Sixteen-Thirds of a Nanometre Aside: Reading a Minibinder One Mutation at a TimeThe target is a VOC family protein from Bacillaceae, and the binder is a 65-residue minibinder.

Target sequence: MTFHHVAIETNRMERAVRFYEKLGFKYESEIELLGEKIIFLQLNGFRLELVLVDKSLKLTSNKHIAFEVENLDAMLEKNPKFTLYDGPYSFENGWKSAFILGPSGEIIELLQTN
Starting binder sequence: MSRAERNFEKLAAALRKRPGVEVERVERDGETILSVSAPLDDDEPPLRVYFIFYENGSMRVEPEN

This is the structural model for those sequences.
Amino acid sequence: MTFHHVAIETNRMERAVRFYEKLGFKYESEIELLGEKIIFLQLNGFRLELVLVDKSLKLTSNKHIAFEVENLDAMLEKNPKFTLYDGPYSFENGWKSAFILGPSGEIIELLQTN
Amino acid sequence: MSRAERNFEKLAAALRKRPGVEVERVERDGETILSVSAPLDDDEPPLRVYFIFYENGSMRVEPEN
């Protein structure tokens, strides 16, 4: 299990992209998952997921970190004690993910990529 | 050197090379935190973001605003 990305919510996607690009982050990809527009930026192995949200959000509950797993189904089967917050999902790009709750209520994504 | 410290130094070194980008270490309850500020628009104060590094190799990002 390895760290993959941190998710950051923004209601001003163009401004956020400009800021992180000024810091040296480079566009990696853009996708839409679960109706949300997402841009991935990367710098030297540090990956950011920018998620476009409505401007009134002040909560941190939608911020998550993601860890890459080799096999999501196996991980969930071997850990029935995980508290599943959302998913599991299979996406058209071949990714699979599930969101679990950590001991302090943090949201953790377990992400399988090919 | 711990994994958090290695990741801190790796990102800080890359950011420090960018013109107008200022980086600073912040001390908070054993957390490894990189404070980063840069101007974005001429009529606004610099924007600030914090990168928090953990021993498992993960990172969090907290925008100041």

Every structure and every outcome below was computed from predicted interfaces; nothing has been measured, and whether any of these designs really binds is unknown.

Q: The starting design is the first incumbent, meaning the best design so far. At the end of its first helix, the binder's R18 sits in a loop. What happens with the mutation R18->I?

A: The variant is far inferior by the score, so the incumbent stays. Before the change, the R18 side chain hydrogen-bonds to the backbone of the target's K22 and rests against the target's L23 and G24. With I18 the model finds no dependable placement, so there are no new contacts to read. A likely reason is that isoleucine has no polar group to offer the target's backbone.

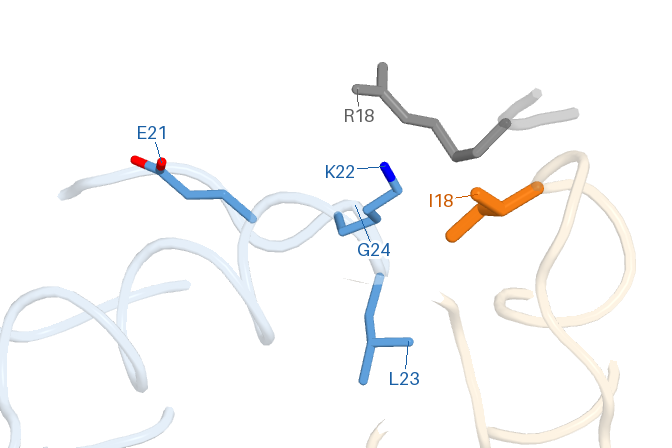
R18->I, with the old side chain gray, the new one orange and the target's E21, K22, L23 and G24 blue. The close-ups each come from a single predicted structure, whose polar contacts are dashed; the description keeps to bonds found in a majority of the models.

Q: The binder's K10 lies on helix 1, beside the target's N44 and F46. How does K10->Y fare?

A: By the score it is far inferior, and K10 remains. The lysine side chain hydrogen-bonds to the backbone of the target's N44 and also lies along N44 and F46. The tyrosine variant yields no trustworthy pose. Perhaps the bulky ring fits poorly here, though without a pose that is only an inference.

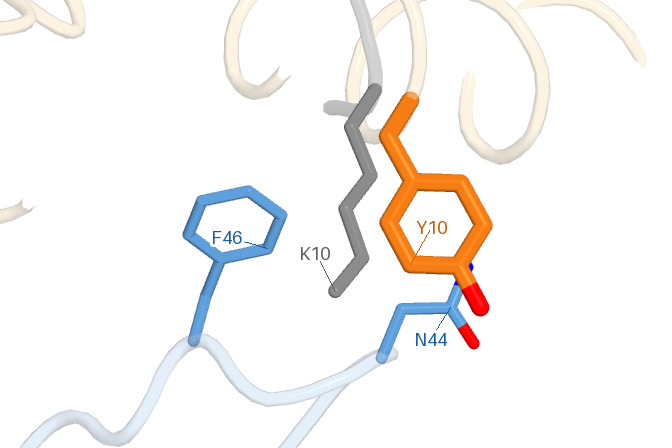
K10->Y beside the target's N44 and F46.

Q: Next door on the same helix, the binder's L11 touches the target's L43 and F46. What does L11->I do?

A: This variant is superior by the score and becomes the incumbent, carrying I11 forward. I11 keeps both of its neighbors, L43 and F46. Elsewhere, the binder's R18 adds a hydrogen bond to the backbone of the target's E21, and V61 reaches Y20, while K10 loses F46, L15 loses L23 and M59 loses F3. Leucine and isoleucine are equally greasy and alike in size, and the contacts do not clearly explain the gain.

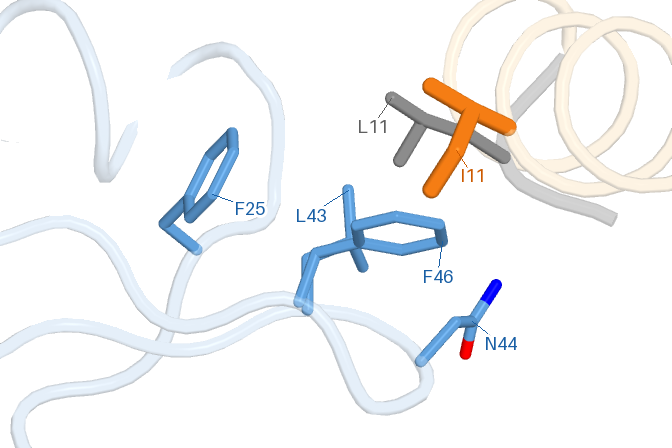
L11->I, with the target's F25, L43, N44 and F46.

Q: With I11 in place, position 10 comes up again, this time as K10->N. Does a shorter polar side chain serve?

A: The mutation is inferior by the score, so the incumbent keeps K10. The lysine's hydrogen bond to the backbone of the target's N44 is gone, and N10 makes only slight contact with that residue. Contacts gained by the binder's A14, M59 and V61 do not make up for it. The shorter side chain may simply reach less well.

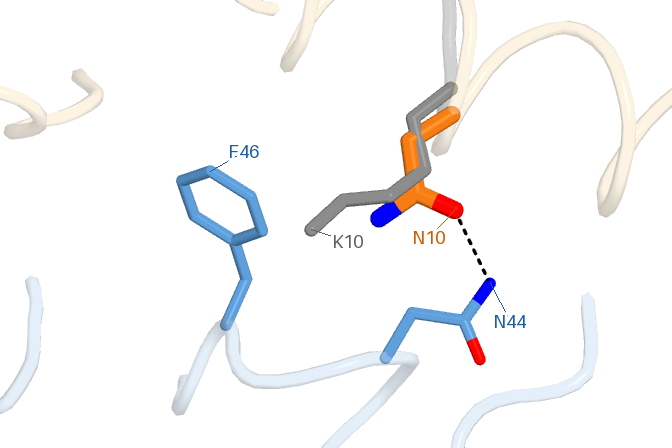
K10->N beside the target's N44 and F46.

Q: The binder's L40, in a loop, nestles among the target's R15, R18 and F19. What follows from L40->F?

A: Far inferior by the score; L40 stays. The leucine touches all three target residues, whereas the phenylalanine variant gives no pose worth trusting. Added bulk is a plausible cause, since the replacement is just as greasy.

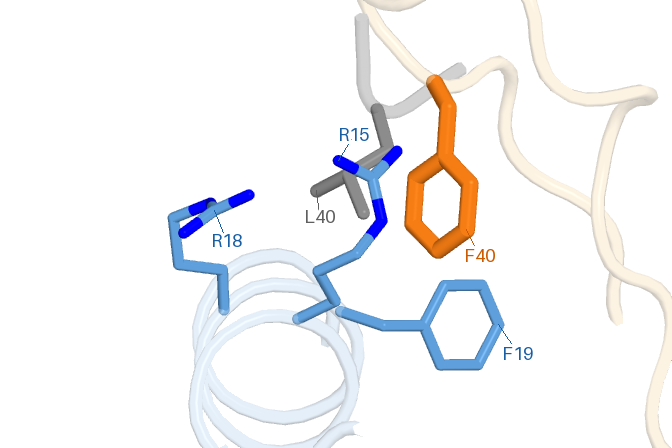
L40->F, with the target's R15, R18 and F19.

Q: Three mutations now arrive together: P39->A/N56->Y/S58->A. P39 and N56 are in binder loops, and S58 is on the last strand. What does the set do?

A: The trio is far inferior by the score, and none of it is kept. A39 forms a backbone hydrogen bond to the target's K22, where P39 had only rested against it. Y56 still touches the target's F67, as N56 did. A58 keeps the target's F3 but loses F67. The binder's V49 and V61 even gain contacts, so the contact changes do not explain so large a drop, and no single mutation can be blamed.

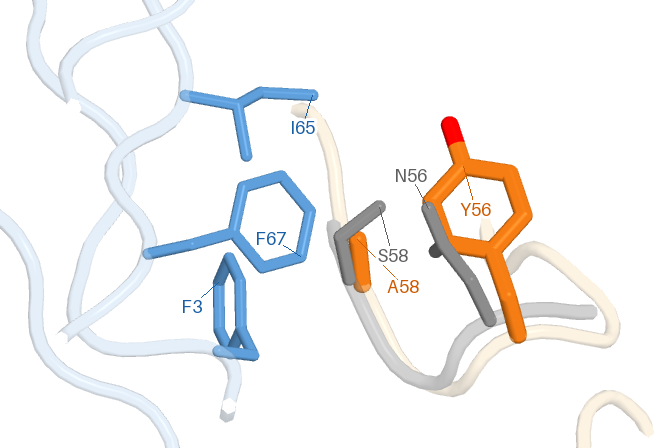
S58->A and N56->Y, with the target's F3, I65 and F67.

Q: Near the start of helix 1, the binder's R3 has no lasting contact with the target. What if it becomes aromatic, R3->Y?

A: The result is level with the incumbent by the score, so R3 stays for now. Y3 does find the target's F3, a natural partner for an aromatic ring. The binder's A14 and L15 also gain contacts, but K10 no longer lies against the target's N44, I11 loses L43 and L40 loses R15. Those losses may offset the gains.

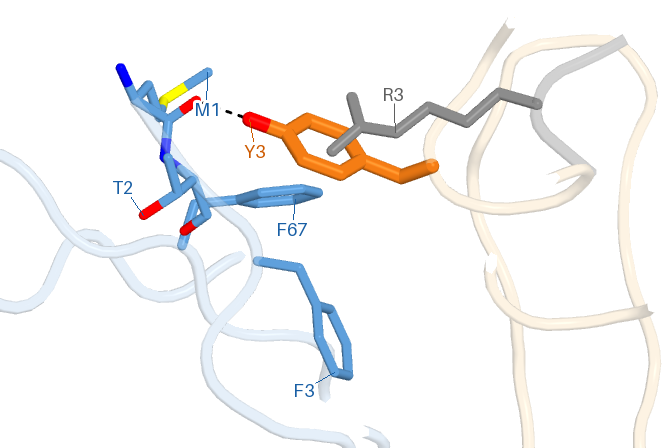
R3->Y, the old binder laid onto the new pose, with the target's M1, T2, F3 and F67.

Q: Position 40 returns, now with a charge: L40->K. Can lysine replace leucine beside the target's R15, R18 and F19?

A: It is far inferior by the score, and the incumbent is unchanged. The leucine's contacts with those three residues give way to a model with no reliable placement. Here a likely reason is charge: a positive lysine is being put next to two positive arginines.

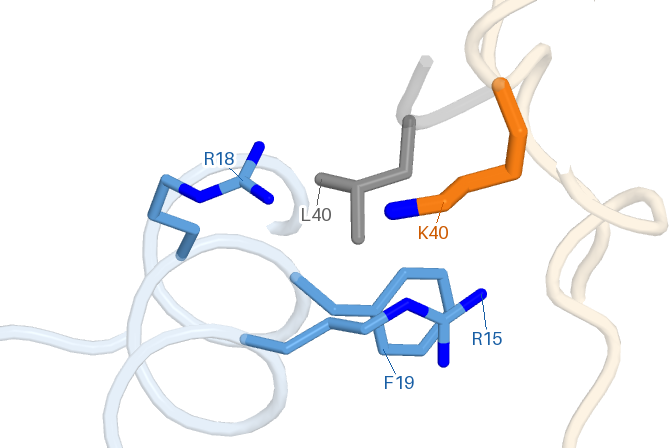
L40->K, the variant laid onto the earlier design's pose, with the target's R15, R18 and F19.

Q: The binder's R18 now hydrogen-bonds through its side chain to the backbone of the target's E21 and K22. What does R18->Q, polar but uncharged, do?

A: By the score there is no real difference, so R18 is retained. Q18 gives up those hydrogen bonds but still lies against the target's L23 and G24, and the binder's A14 gains L43. Set beside the isoleucine result, this suggests that a polar side chain is tolerated here even without the arginine's bonds.

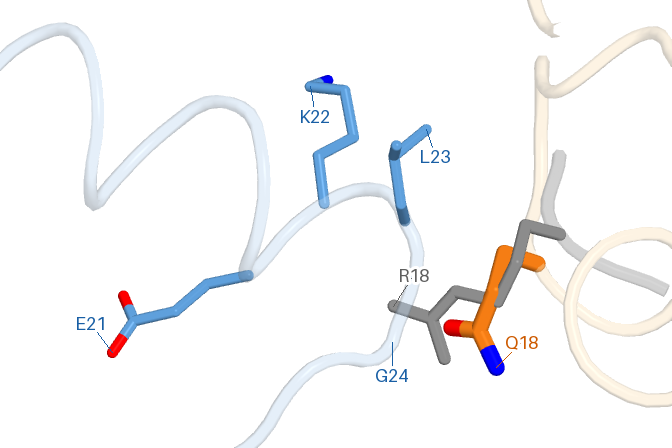
R18->Q, with the target's E21, K22, L23 and G24.

Q: The binder's V21, in a loop, rests on the target's L23. How does V21->D turn out?

A: Far inferior by the score; V21 remains. The valine meets a greasy leucine, and with aspartate the model loses any confident arrangement. A negative charge is probably a poor match for that greasy neighbor.

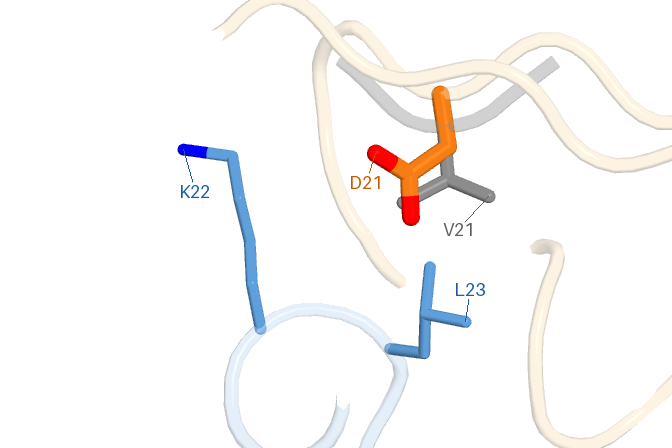
V21->D, the variant laid onto the earlier design's pose, with the target's K22 and L23.

Q: Two familiar mutations now join a new one: R3->Y/K10->N/P39->R. What do they do as a set?

A: The set is superior by the score and becomes the incumbent, so Y3, N10 and R39 are all carried forward. N10 now hydrogen-bonds to the target's N44 through both its backbone and its side chain, the latter reaching N44's backbone and side chain. R39 makes a backbone hydrogen bond to the target's K22, while Y3 has no lasting contact in this model. The binder's N7 and F53 lose F46, and N56 loses F67. Alone, R3->Y made no difference and K10->N was inferior, so the gain may come from P39->R or from the combination; P39->R was not tried by itself.

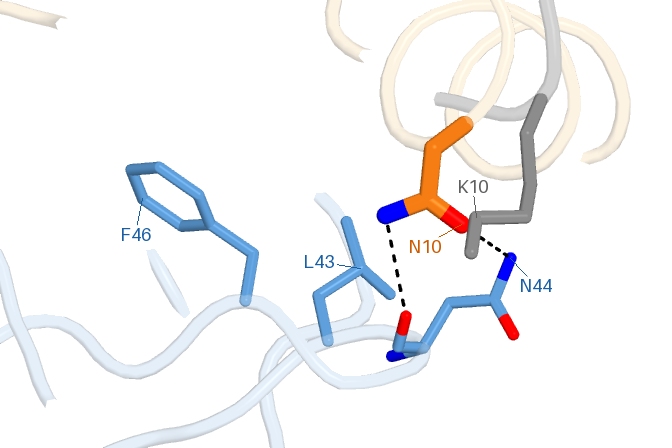
K10->N, with the target's L43, N44 and F46.

Q: The binder's last residue, N65, has no lasting contact with the target. Does N65->Q matter?

A: It is on a par with the incumbent by the score, and N65 is kept. Neither side chain has a steady target contact, which fits the lack of effect.

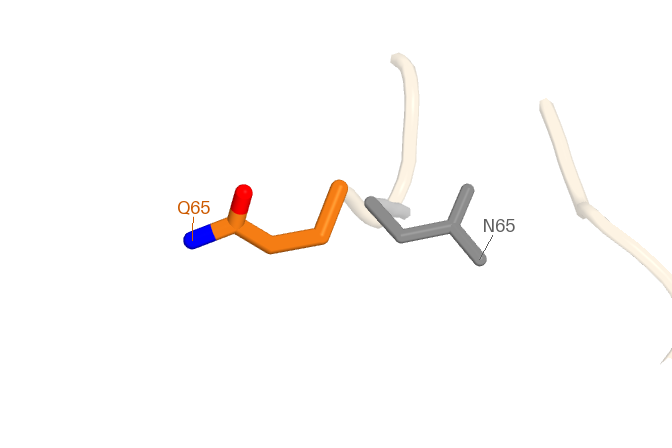
N65->Q, where no target residue is close enough to be drawn.

Q: On helix 1, the binder's small A14 touches the target's L43. What does the much larger side chain of A14->Y do?

A: The variant is far inferior by the score, and A14 stays. The alanine's modest contact with L43 is replaced by a model with no dependable pose. The likeliest reading is that there is too little room for a large ring.

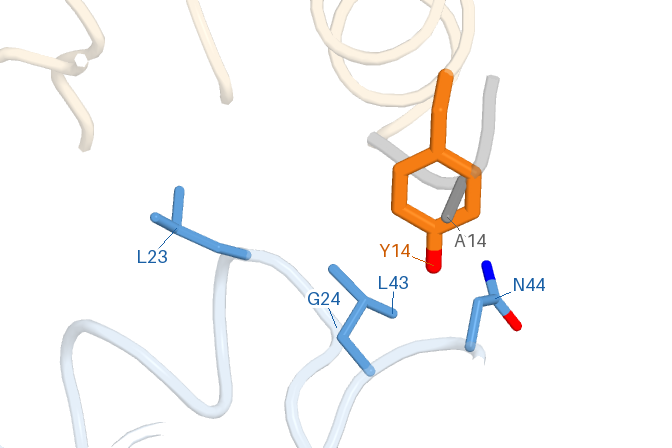
A14->Y, with the target's L23, G24, L43 and N44.

Q: Another set of three: N10->S/S58->P/R60->Y. The first is on helix 1 and the others are on the last strand. How do they fare together?

A: Together they are far inferior by the score, and all three are dropped. S10 keeps a hydrogen bond to the side chain of the target's N44 but loses those involving N44's backbone. P58 rests on the target's I65, and Y60 gains K63, H64, I65 and E106. The binder's M59, however, loses F3 and I65. The weaker hold on N44 may contribute, but the mutations were not separated, and the many new contacts did not rescue the prediction.

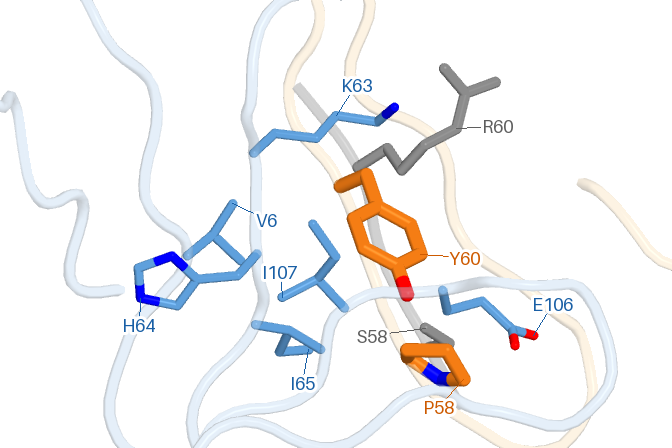
R60->Y and S58->P, with the target's V6, K63, H64, I65, E106 and I107.

Q: What about N10->R/I11->L/R18->Q, which alters two neighbors on helix 1 and the loop residue after it?

A: This set is also far inferior by the score, so N10, I11 and R18 remain. R10 keeps hydrogen bonds with the backbone of the target's N44 and adds contact with F46. L11 touches the target's L43 as well as F46. Q18 loses the bonds to the backbone of E21 and K22 but keeps L23 and G24. R18->Q made no difference alone in an earlier incumbent, and the contacts do not show which change, or which pairing, does the damage.

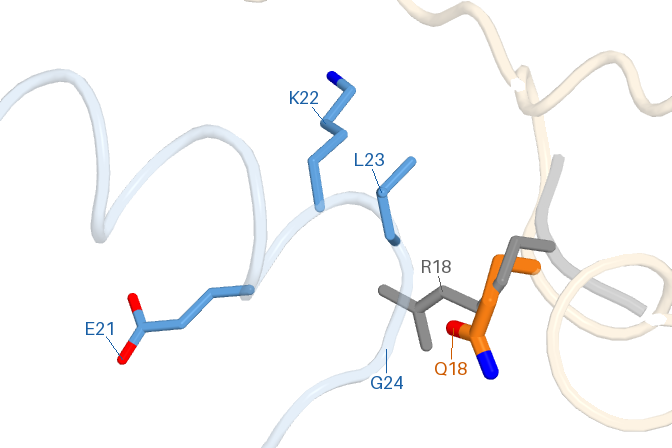
R18->Q, with the target's E21, K22, L23 and G24.

Q: Late in helix 1, the binder's L15 touches the target's L23 and L43. What does L15->P do?

A: The proline variant is superior by the score and becomes the incumbent. P15 keeps L43 but loses L23. Meanwhile the binder's Y3 gains the target's F3, I65 and F67, while M59 loses F3 and I65, and V61 loses F46. Proline often disturbs a helix, so the result is not an obvious one; the new contacts around Y3 may help, but that is an inference.

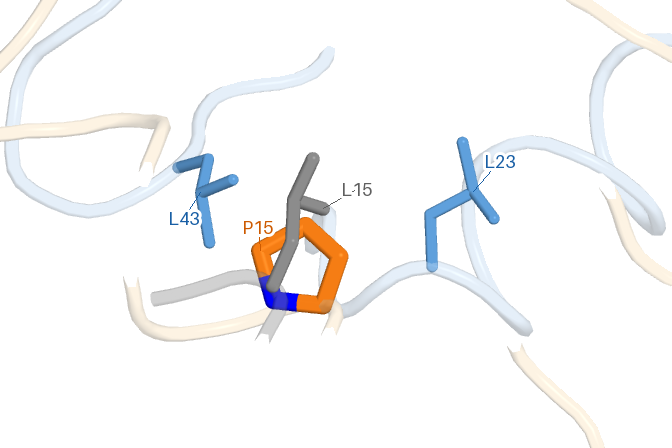
L15->P, with the target's L23 and L43.

That last incumbent is the best design overall, and by the score it is far superior to the start. It carries R3->Y, K10->N, L11->I, L15->P and P39->R.

Final binder sequence: MSYAERNFENIAAAPRKRPGVEVERVERDGETILSVSARLDDDEPPLRVYFIFYENGSMRVEPEN

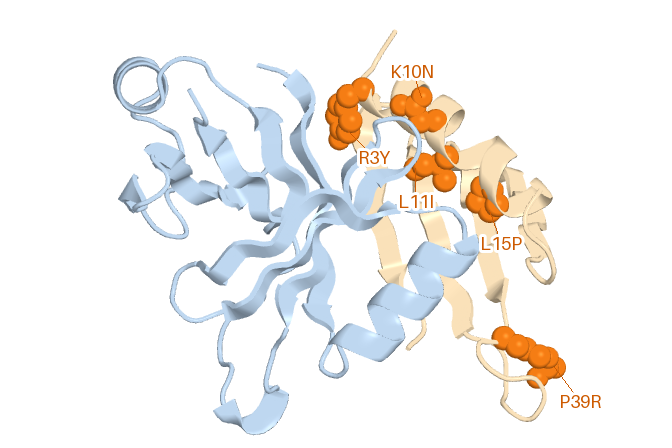
The whole final complex, with the target pale blue, the binder pale orange and the side chains that differ from the start shown as orange spheres.

What does this target want from a binder? The predictions favor a helix whose greasy side chains meet the target's L43 and F46. At position 11, isoleucine is preferred to leucine; at 14, a small alanine is favored over tyrosine; at 15, proline is favored over leucine. Position 10 should engage the target's N44, and asparagine does so in the final design, but its benefit appeared only alongside Y3 and R39. Tyrosine there is disfavored, while serine and arginine failed only within sets. An aromatic residue at position 3 can meet the target's F3, I65 and F67, though alone it brought no gain.

Around the target's L23, the predictions favor a polar side chain at position 18, arginine or glutamine rather than isoleucine, and a greasy one at 21 rather than aspartate. Position 40 calls for leucine beside the target's R15, R18 and F19; both extra bulk and positive charge are best avoided. Next to it, the binder's acidic D41 forms a salt bridge with the target's R18, a sensible pairing that was never tested by mutation. Arginine at 39 belongs to a favored set, so its own share is unknown. Changes at 56, 58 and 60 appeared only in sets that failed, which is a reason for caution there, not a verdict on any one of them.